A minibinder for the MGS-like domain of carbamoyl phosphate synthase

An isoleucine in a surface loop marked this site, offering a partner both a hydrophobic side chain and a backbone open to hydrogen bonding. Beside the loop lay a helix with a largely nonpolar face. The target was the MGS-like domain of the carbamoyl phosphate synthase large chain from Beutenbergia cavernae, and the binder was a helical protein of 94 residues.

Target sequence: GGLPTSGRVFVSVADRDKRSIVFPVARLVELGFEILATTGTADVLRRYGIDSRVVRKASDGRGPDGELTVVDLITAGEIDMVVNTPNGQGARADGYDIRTATTAADKPIVTTTQQFAAAVLGIEAIRRGPFAVASLQEHDAARAAR

Starting binder sequence: MEEIIIDLKTFGITIYYLAAGGMEEKAEETAEYLINQLRENPEPVMISPDAKEYSEAMKKLAKLIREKKEEILEAKSPEEAVKILKELLEEALQ

Structure prediction before any mutation:
């Protein structure tokens, strides 16, 4: 598949990247995406006024009430795009499972903040182009009929 | 050593969406960014196959996008443009 034009995006990034993802995430929210995040990323997003659904890391396991991990959600097809940047040695333990599950589910995985910003711009461009032009053509045709 | 992780499939799709959406300069900037990352980090952790082959493939993809830009821009839908760029990505990976 391609990049999603709607749906759910999971965001979990290294501390150094957390401020860099705020604008791209805000743009996804404006497009109607639901944002899922791990606690640390969700905390930063909330400080900038962005709501997200907190989900559990694979290393945290399922919750005491059976709450699913992000890997479970990816495997079940509930997540349409993953944004996950490495945070040193922890990335090989936690991020590996997320990235492996995402690739197995044939979903896009974005691993740098530069790539993420570019991906969001691409999604916006696809949603605006043919749809916006078709609306203008319909309007012009109605006028020409007068 | 800082870990660099690259998924070339997602990069290619991102470059494609930018080009297909009329953002040709951003598509080229994104391809150049990827190439520079692979030059500066010769042993990245690759989610897809061998990084050396993928670095050369991404250079070829950027070239193919530039050569085929008129065909991409003339696509009648995002789905048609995606199909064209998927074929270019597959060609670049060969």
């Amino acid at each position: 598949g391609g990049l999603p034009t709607s749906g759910r995006v999971f965001v979990s990034v290294a501390d150094r990247d957390k401020r860099s993802i705020v604008f791209p995430v805000a743009r996804l929210v404006e497009l109607g995406f639901e944002i899922l995040a791990t606690t640390g990323t969700a905390d930063v997003l909330r400080r900038y006024g962005i709501d997200s659904r907190v989900v559990r890391k694979a290393s945290d396991g399922r919750g005491p009430d059976g709450e699913l991990t992000v890997v479970d959600l990816i495997t079940a097809g509930e997540i349409d795009m993953v944004v996950n940047t490495p945070n040193g040695q922890g990335a090989r333990a936690d991020g590996y499972d997320i990235r492996t599950a995402t690739t197995a589910a044939d979903k896009p995985i974005v691993t740098t903040t530069q790539q993420f910003a570019a991906a969001v711009l691409g999604i916006e461009a696809i949603r605006r182009g043919p749809f916006a032009v078709a609306s203008l053509q319909e309007h012009d045709a109605a006028r020409a009929a007068r | 050593m800082e870990e660099i992780i690259i998924d070339l499939k997602t990069f290619g799709i991102t470059i494609y969406y930018l080009a297909a959406g009329g953002m040709e300069e951003k598509a080229e900037e994104t391809a150049e960014y990827l190439i520079n990352q692979l030059r500066e980090n010769p042993e990245p952790v690759m989610i897809s196959p061998d990084a050396k082959e993928y670095s050369e493939a991404m250079k070829k993809l950027a070239k193919l996008i530039r050569e085929k830009k008129e065909e991409i821009l003339e696509a009648k839908s995002p789905e048609e443009a995606v199909k064209i760029l998927k074929e270019l990505l597959e060609e670049a990976l060969q």

In the starting complex, that isoleucine, Ile109, met the binder's Asp7, Thr10 and Ile47, while the binder's first helix continued across the target helix from Gln115 to Ile126. All structures and outcomes described here were computed, and none was tested by experiment. Each mutant was made from the best design so far, called the baseline, and compared with it.

1. Computationally, the binder carrying I47N bound less favorably than the baseline. Ile47, in a binder loop, had rested against the target's Arg99, Thr103 and Ile109. The mutant could not be placed reliably, but a polar amide was probably a poor substitute where this pose called for hydrophobic contact. The starting design was kept.

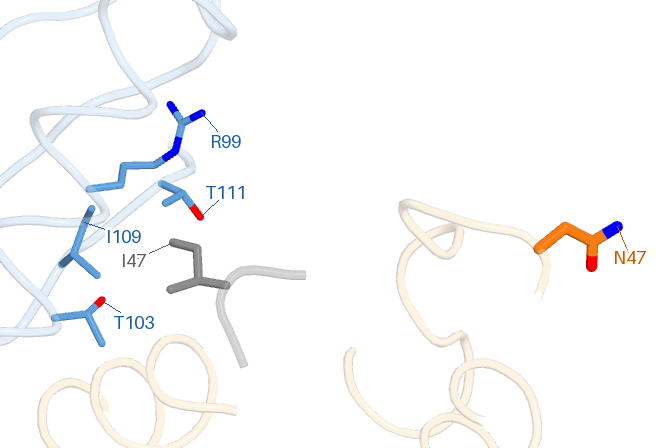
I47N overlaid on the earlier pose, with the old side chain in gray, the new one in orange, and target residues Arg99, Thr103, Ile109 and Thr111 in blue. Throughout, dashed lines are the polar contacts of just the one model drawn; some don't hold up in repeat predictions, and the text doesn't count them.

2. With L18F in place, the binder was predicted to fall far short of the baseline. Leu18, on the first helix, had fitted against the target's Ala118, Leu121 and Gly122. No dependable complex emerged for the mutant. Both side chains are hydrophobic, so the likely problem was the size and shape of the ring.

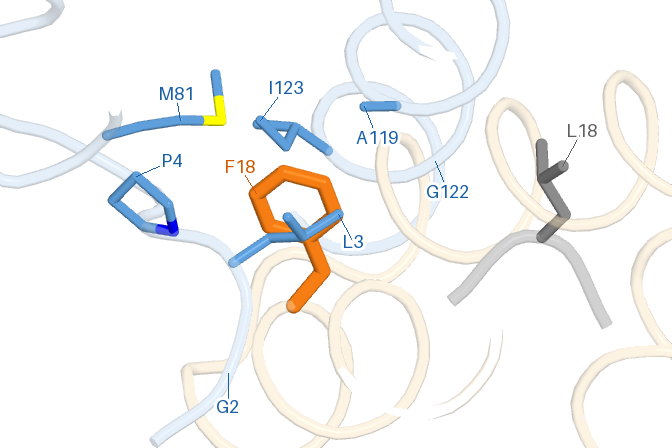
L18F overlaid on the earlier pose, near target residues Leu3, Ala119, Gly122 and Ile123.

3. Given G21L, binding was expected to be greatly diminished. Gly21, at the end of the binder's first helix, had only grazed the target's Ala125. The mutant's placement was uncertain, though the two helices may have passed too closely here to admit a bulky side chain.

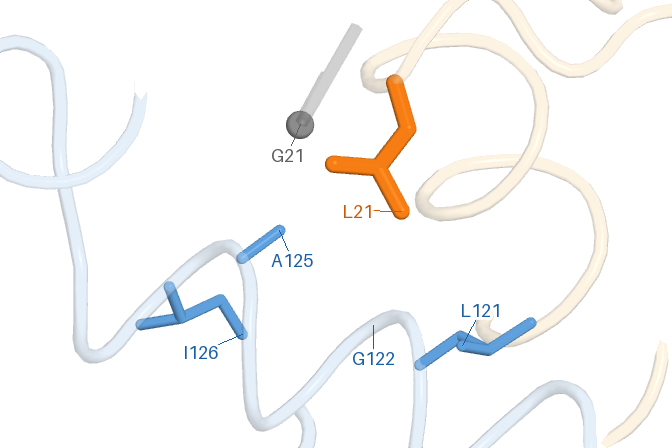
G21L with target residues Leu121, Gly122, Ala125 and Ile126.

4. The T14Y mutant was modelled as a much worse binder than the baseline. Thr14, midway along the first helix, had lain against the target's Ala118 and Ala119. Alanines let a neighboring helix approach closely, which presumably left no room for tyrosine, although there was no trustworthy mutant structure to confirm it.

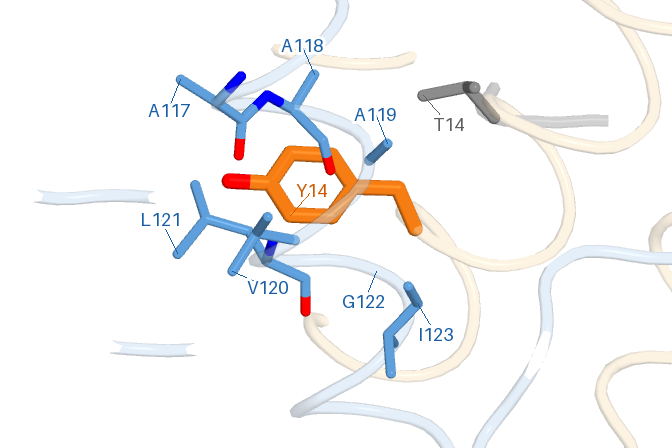
T14Y overlaid on the earlier pose, beside target residues Ala117 through Ile123.

5. Against the target, the I5T mutant was predicted to perform worse than the baseline. Near the start of the first helix, Ile5 had contacted the target's Pro86, Arg99 and Thr111, with a backbone hydrogen bond to the last. The new pose was unresolved. Threonine keeps the branched shape but has less nonpolar surface, which may have loosened this packing.

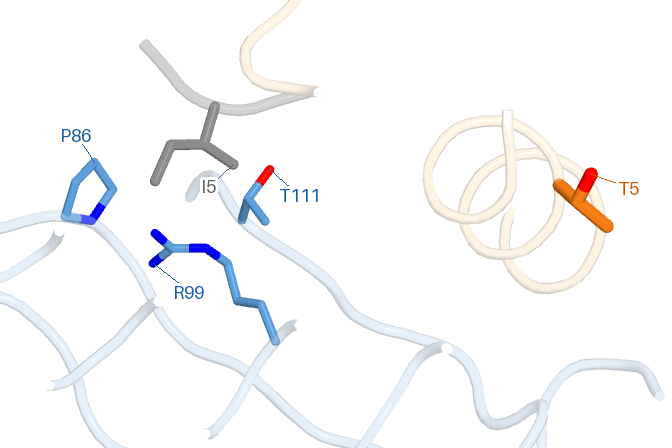
I5T overlaid on the earlier pose, with target residues Pro86, Arg99 and Thr111.

6. In the computation, the binder carrying P78W bound comparably to the baseline. Pro78, in the fifth helix, had made no lasting contact, whereas tryptophan reached the target's Gly2. Touching a probably mobile chain end seemed to be worth little, and the mutation was not retained.

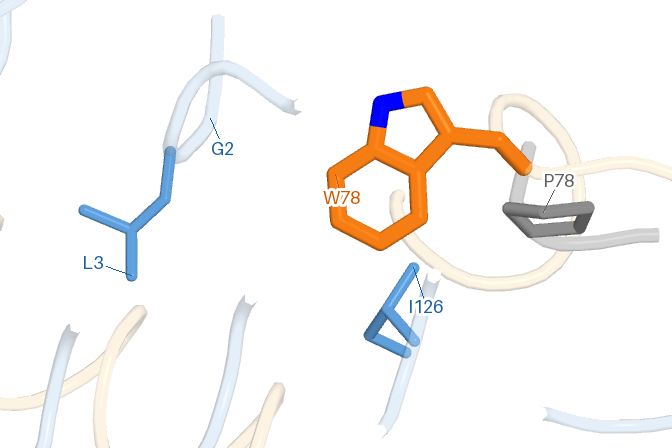
P78W with target residues Gly2, Leu3 and Ile126, the old binder overlaid on the new pose.

7. With F11D in place, the modelled binder underperformed the baseline by a wide margin. The ring of Phe11, on the first helix, had covered the target's Gln115. The mutant had no well-defined pose. Aspartate would remove that broad surface and introduce a charge that is costly to shield from water, and either could account for the loss.

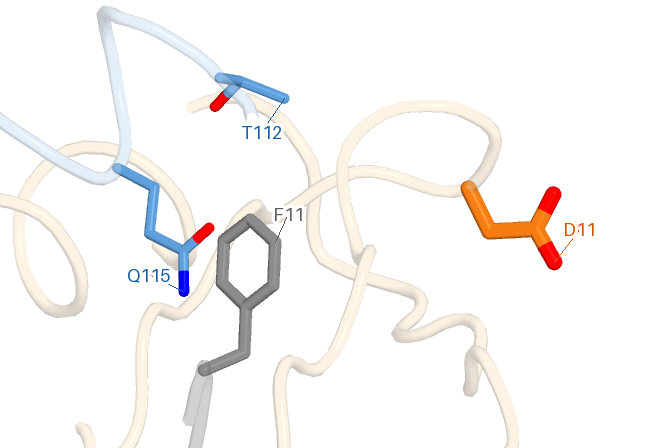
F11D overlaid on the earlier pose, with target residues Thr112 and Gln115.

8. For G21I, the prediction was sharply diminished binding. The light touch of the binder's Gly21 on the target's Ala125 again gave way to an uncertain complex. Isoleucine and leucine branch differently yet fared alike, suggesting that this position needed either the small size of glycine or its backbone freedom.

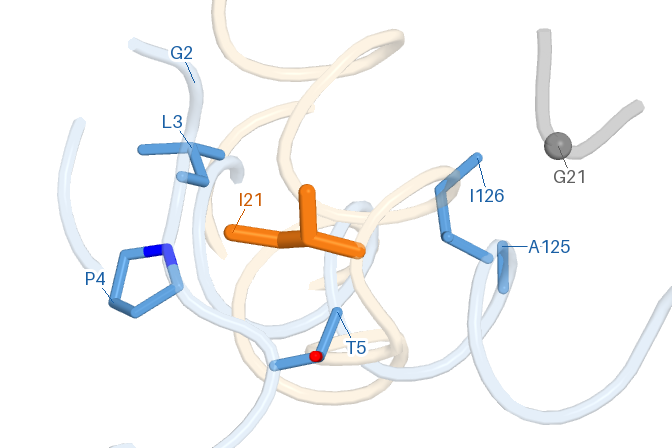
G21I overlaid on the earlier pose, near target residues Leu3, Ala125 and Ile126.

9. The I6Q mutant was computed to be a far better binder than the baseline. Ile6, on the first helix, had merely brushed the target's Thr111. Glutamine lay against the target's Thr103 and formed a hydrogen bond to the backbone of its Lys107. The pose shifted, and the binder's Ile5 lost its packing on Pro86 and Arg99 and its backbone bond to Thr111. An amide able to reach the loop backbone, together with the new seating, apparently outweighed those losses. This mutant became the baseline.

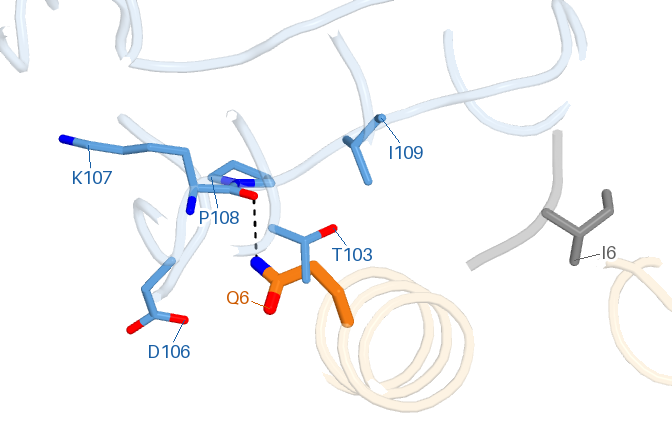
I6Q with target residues Thr103 and Asp106 through Ile109, the old binder overlaid on the new pose.

10. The N41H mutant performed worse than the baseline in the prediction. Neither residue at this binder loop position held a steady contact with the target. Elsewhere, the binder's Val45 and Met46 gained contacts with the target's Arg99 and Tyr96, respectively. These changes did not explain the decline.

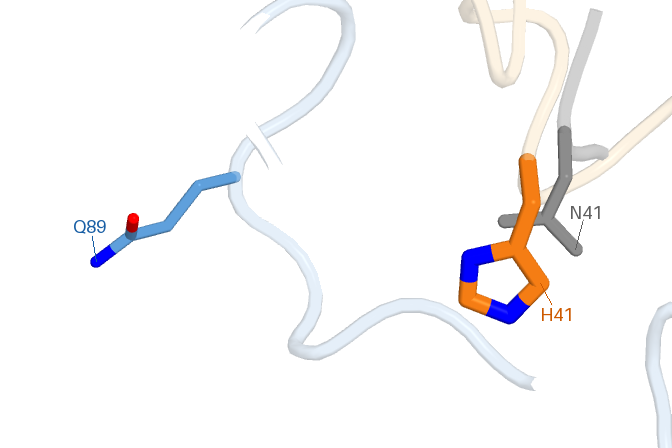
N41H with target residue Gln89.

11. Computationally, the binder carrying G22H bound far less favorably than the baseline. Gly22, in the loop after the first helix, had no stable target contact to lose, and the mutant could not be positioned with confidence. Glycine may have allowed a turn that histidine would strain.

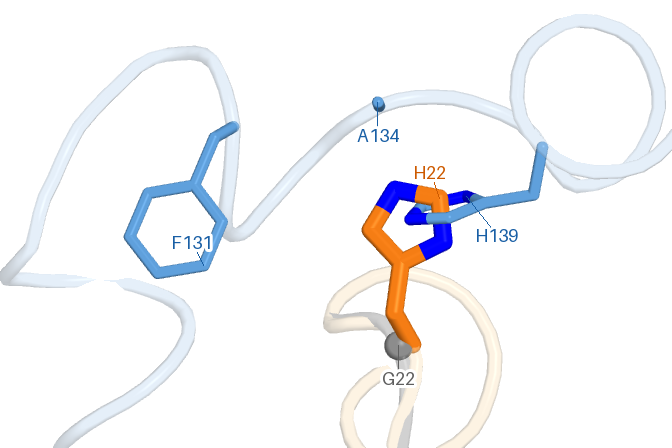
G22H overlaid on the earlier pose, with target residues Phe131, Ala134 and His139.

12. With Q6Y in place, the binder was predicted to underperform the baseline severely. Tyrosine kept the contact with the target's Thr103, bonded to its backbone, and both packed against and bonded to Asp106. However, the bond to the target's Lys107 backbone disappeared, as did the contact of the binder's Ile13 with the target's Gly2. Neither isoleucine nor tyrosine made the Lys107 bond, so the placement of a hydrogen bond seemed to matter more than adding others.

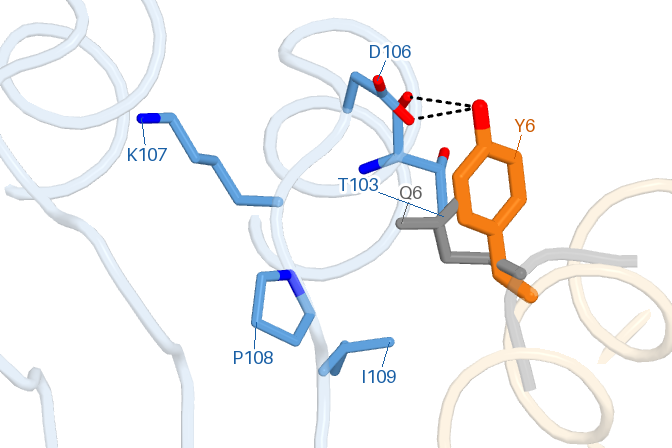
Q6Y with target residues Thr103 and Asp106 through Ile109.

13. Given T30D, much weaker binding was expected. Thr30, on the binder's second helix, had sat against the target's Ala118. No reliable pose was obtained, but a methyl group offers a carboxylate nothing in exchange for lost water, making charge burial a plausible cause.

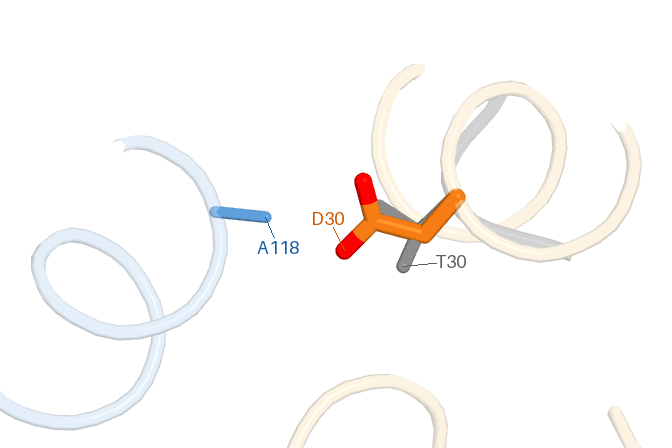
T30D overlaid on the earlier pose, with target residue Ala118.

14. The D7N mutant was modelled as a much better binder than the baseline. Asp7, on the first helix, had scarcely touched the target's Ile109. Asparagine formed hydrogen bonds to that residue's backbone and to the target's Thr111 and Gln115. The two side chains are nearly the same size, but the amide can donate hydrogen bonds and carries no charge, which probably suited this neutral polar patch. Nearby, the binder's Gln6 gained a bond to the target's Asp106, while its Glu3 and Thr10 gained packing on the target's Arg99 and Pro108, respectively. The baseline became I6Q+D7N.

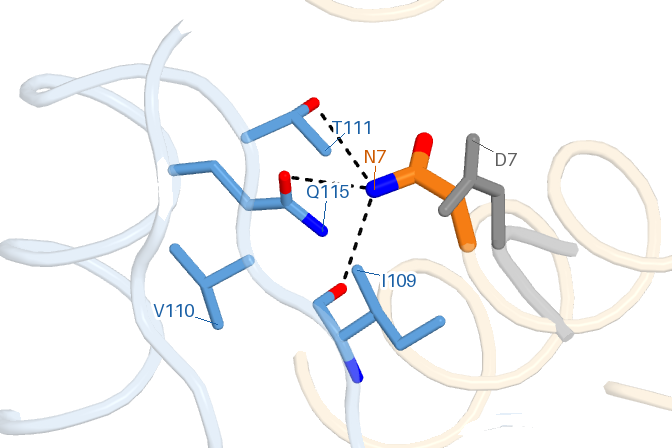
D7N with target residues Ile109, Val110, Thr111 and Gln115.

15. Against the target, the I47G mutant was predicted to perform on par with the baseline. The binder's Ile47 no longer held its starting contacts, and glycine made none either. The cost of replacing this loop residue thus appeared to depend on whether the pose engaged it. Isoleucine was kept.

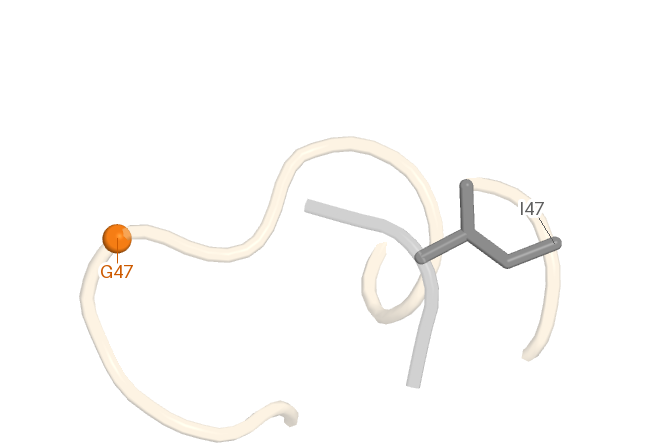
I47G with the old binder overlaid on the new pose and no target residue close enough to draw.

16. The binder carrying V45I was computed to bind more favorably than the baseline. Val45, in the third helix, had no steady contact, and isoleucine only skimmed the target's Thr111 and Thr112. Its neighbors changed more: Pro44 settled on the target's Pro86 and made a backbone hydrogen bond to Thr111, and Ile47 returned to Arg99. Meanwhile the binder's Glu3 lost its packing and salt bridge with Arg99, and Asn7 lost its bond to the Ile109 backbone. The added carbon probably helped indirectly, by reseating this segment. The baseline became I6Q+D7N+V45I.

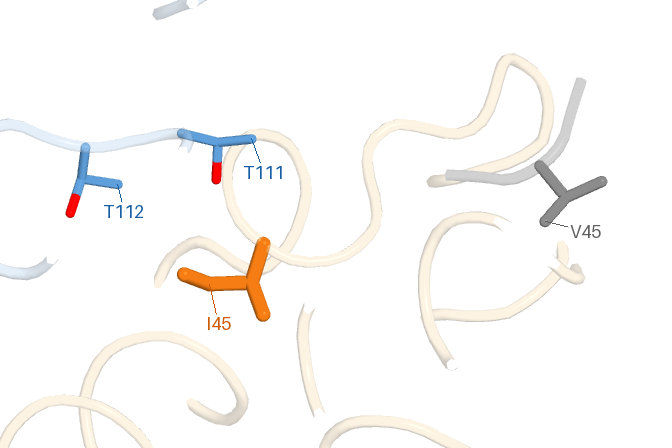
V45I with target residues Thr111 and Thr112, the old binder overlaid on the new pose.

17. With A20S in place, predicted binding roughly matched the baseline. Ala20, late in the first helix, had touched the target's Phe131. Serine gave up that contact, and the binder's Pro44 came away from the target's Pro86. Neither contact seemed essential, but with no gain the mutation was set aside.

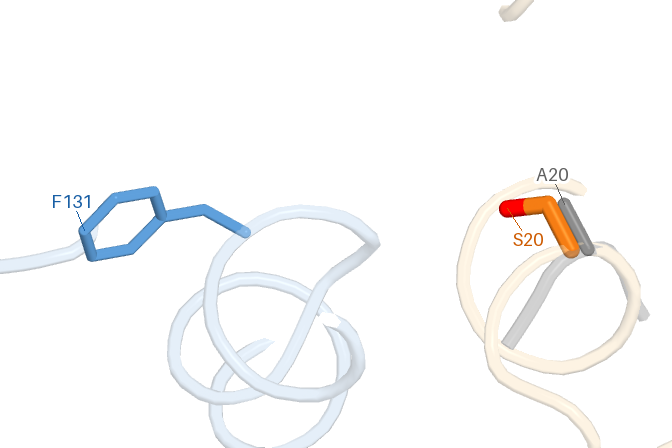
A20S with target residue Phe131.

18. Given E43K, binding was expected to diminish. Glu43, in the third helix, had just reached the target's Gly88, and lysine made similarly faint contact with Pro86. The binder's Glu3 regained its packing and salt bridge with the target's Arg99 while losing a bond to Thr100, and Asn7 recovered its bond to the Ile109 backbone. The binder's Pro44, however, lost both Pro86 and its backbone bond to Thr111. This largely reversed the exchange seen with V45I, suggesting that the seating of Pro44 was worth more than the salt bridge.

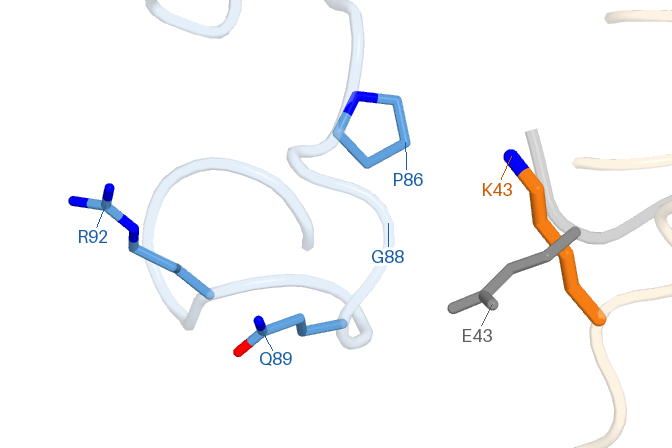
E43K with target residues Pro86, Gly88, Gln89 and Arg92.

19. The T10E mutant was predicted to be a far worse binder than the baseline. Thr10, on the first helix, had both packed against the target's Ile109 and bonded to its backbone. The mutant yielded no credible pose. Glutamate is longer, charged and without a hydroxyl donor, so it probably could not fill this double role.

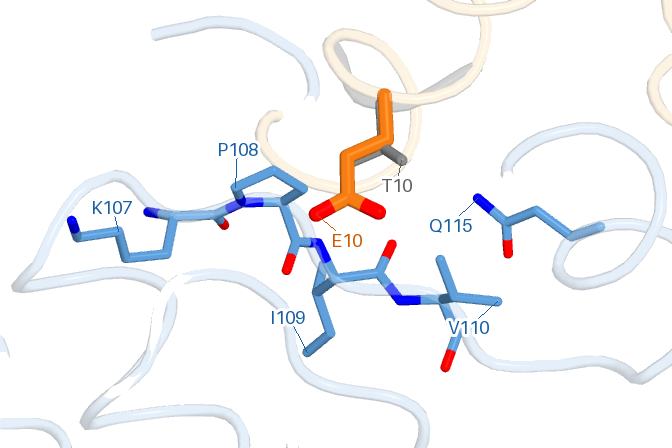
T10E overlaid on the earlier pose, with target residues Lys107 through Val110 and Gln115.

The best design overall was I6Q+D7N+V45I, which was predicted to bind far better than the starting design, through a confidently modelled interface.

Final binder sequence: MEEIIQNLKTFGITIYYLAAGGMEEKAEETAEYLINQLRENPEPIMISPDAKEYSEAMKKLAKLIREKKEEILEAKSPEEAVKILKELLEEALQ

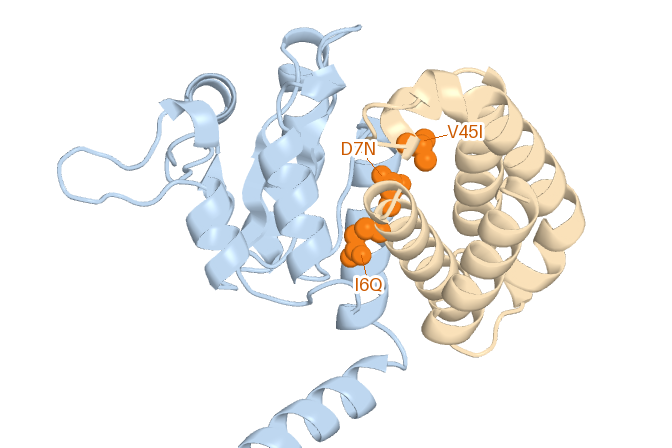
The whole final complex, with the target in pale blue, the binder in pale orange and the side chains of I6Q+D7N+V45I as orange spheres.

Along the target loop from Asp106 to Thr111, the predictions favored neutral side chains able to donate hydrogen bonds. The binder's Gln6 bonded to Asp106 and the Lys107 backbone, its Asn7 to Thr111 and nearby Gln115, and its Thr10 to the Ile109 backbone. Isoleucine or tyrosine at position 6, and a carboxylate at 7 or 10, fared much worse. The binder's Lys9 added a salt bridge to Asp106, though its worth was never tested.

Against the target helix, the predictions favored close, uncharged packing: binder Phe11 over Gln115, compact Thr14 and Thr30 against Ala118, and Leu18 on Leu121 and Gly122. They argued against aromatic rings at binder positions 14 and 18, aspartate at 11 and 30, and bulky replacements for Gly21 and Gly22.

At the edge of the site, they favored isoleucine at binder position 45, with Pro44 and Ile47 seated against the target, and disfavored histidine at 41 and lysine at 43. Added contacts alone did not ensure better predicted binding, and the largest gains came from amides placed where the target could pair with them.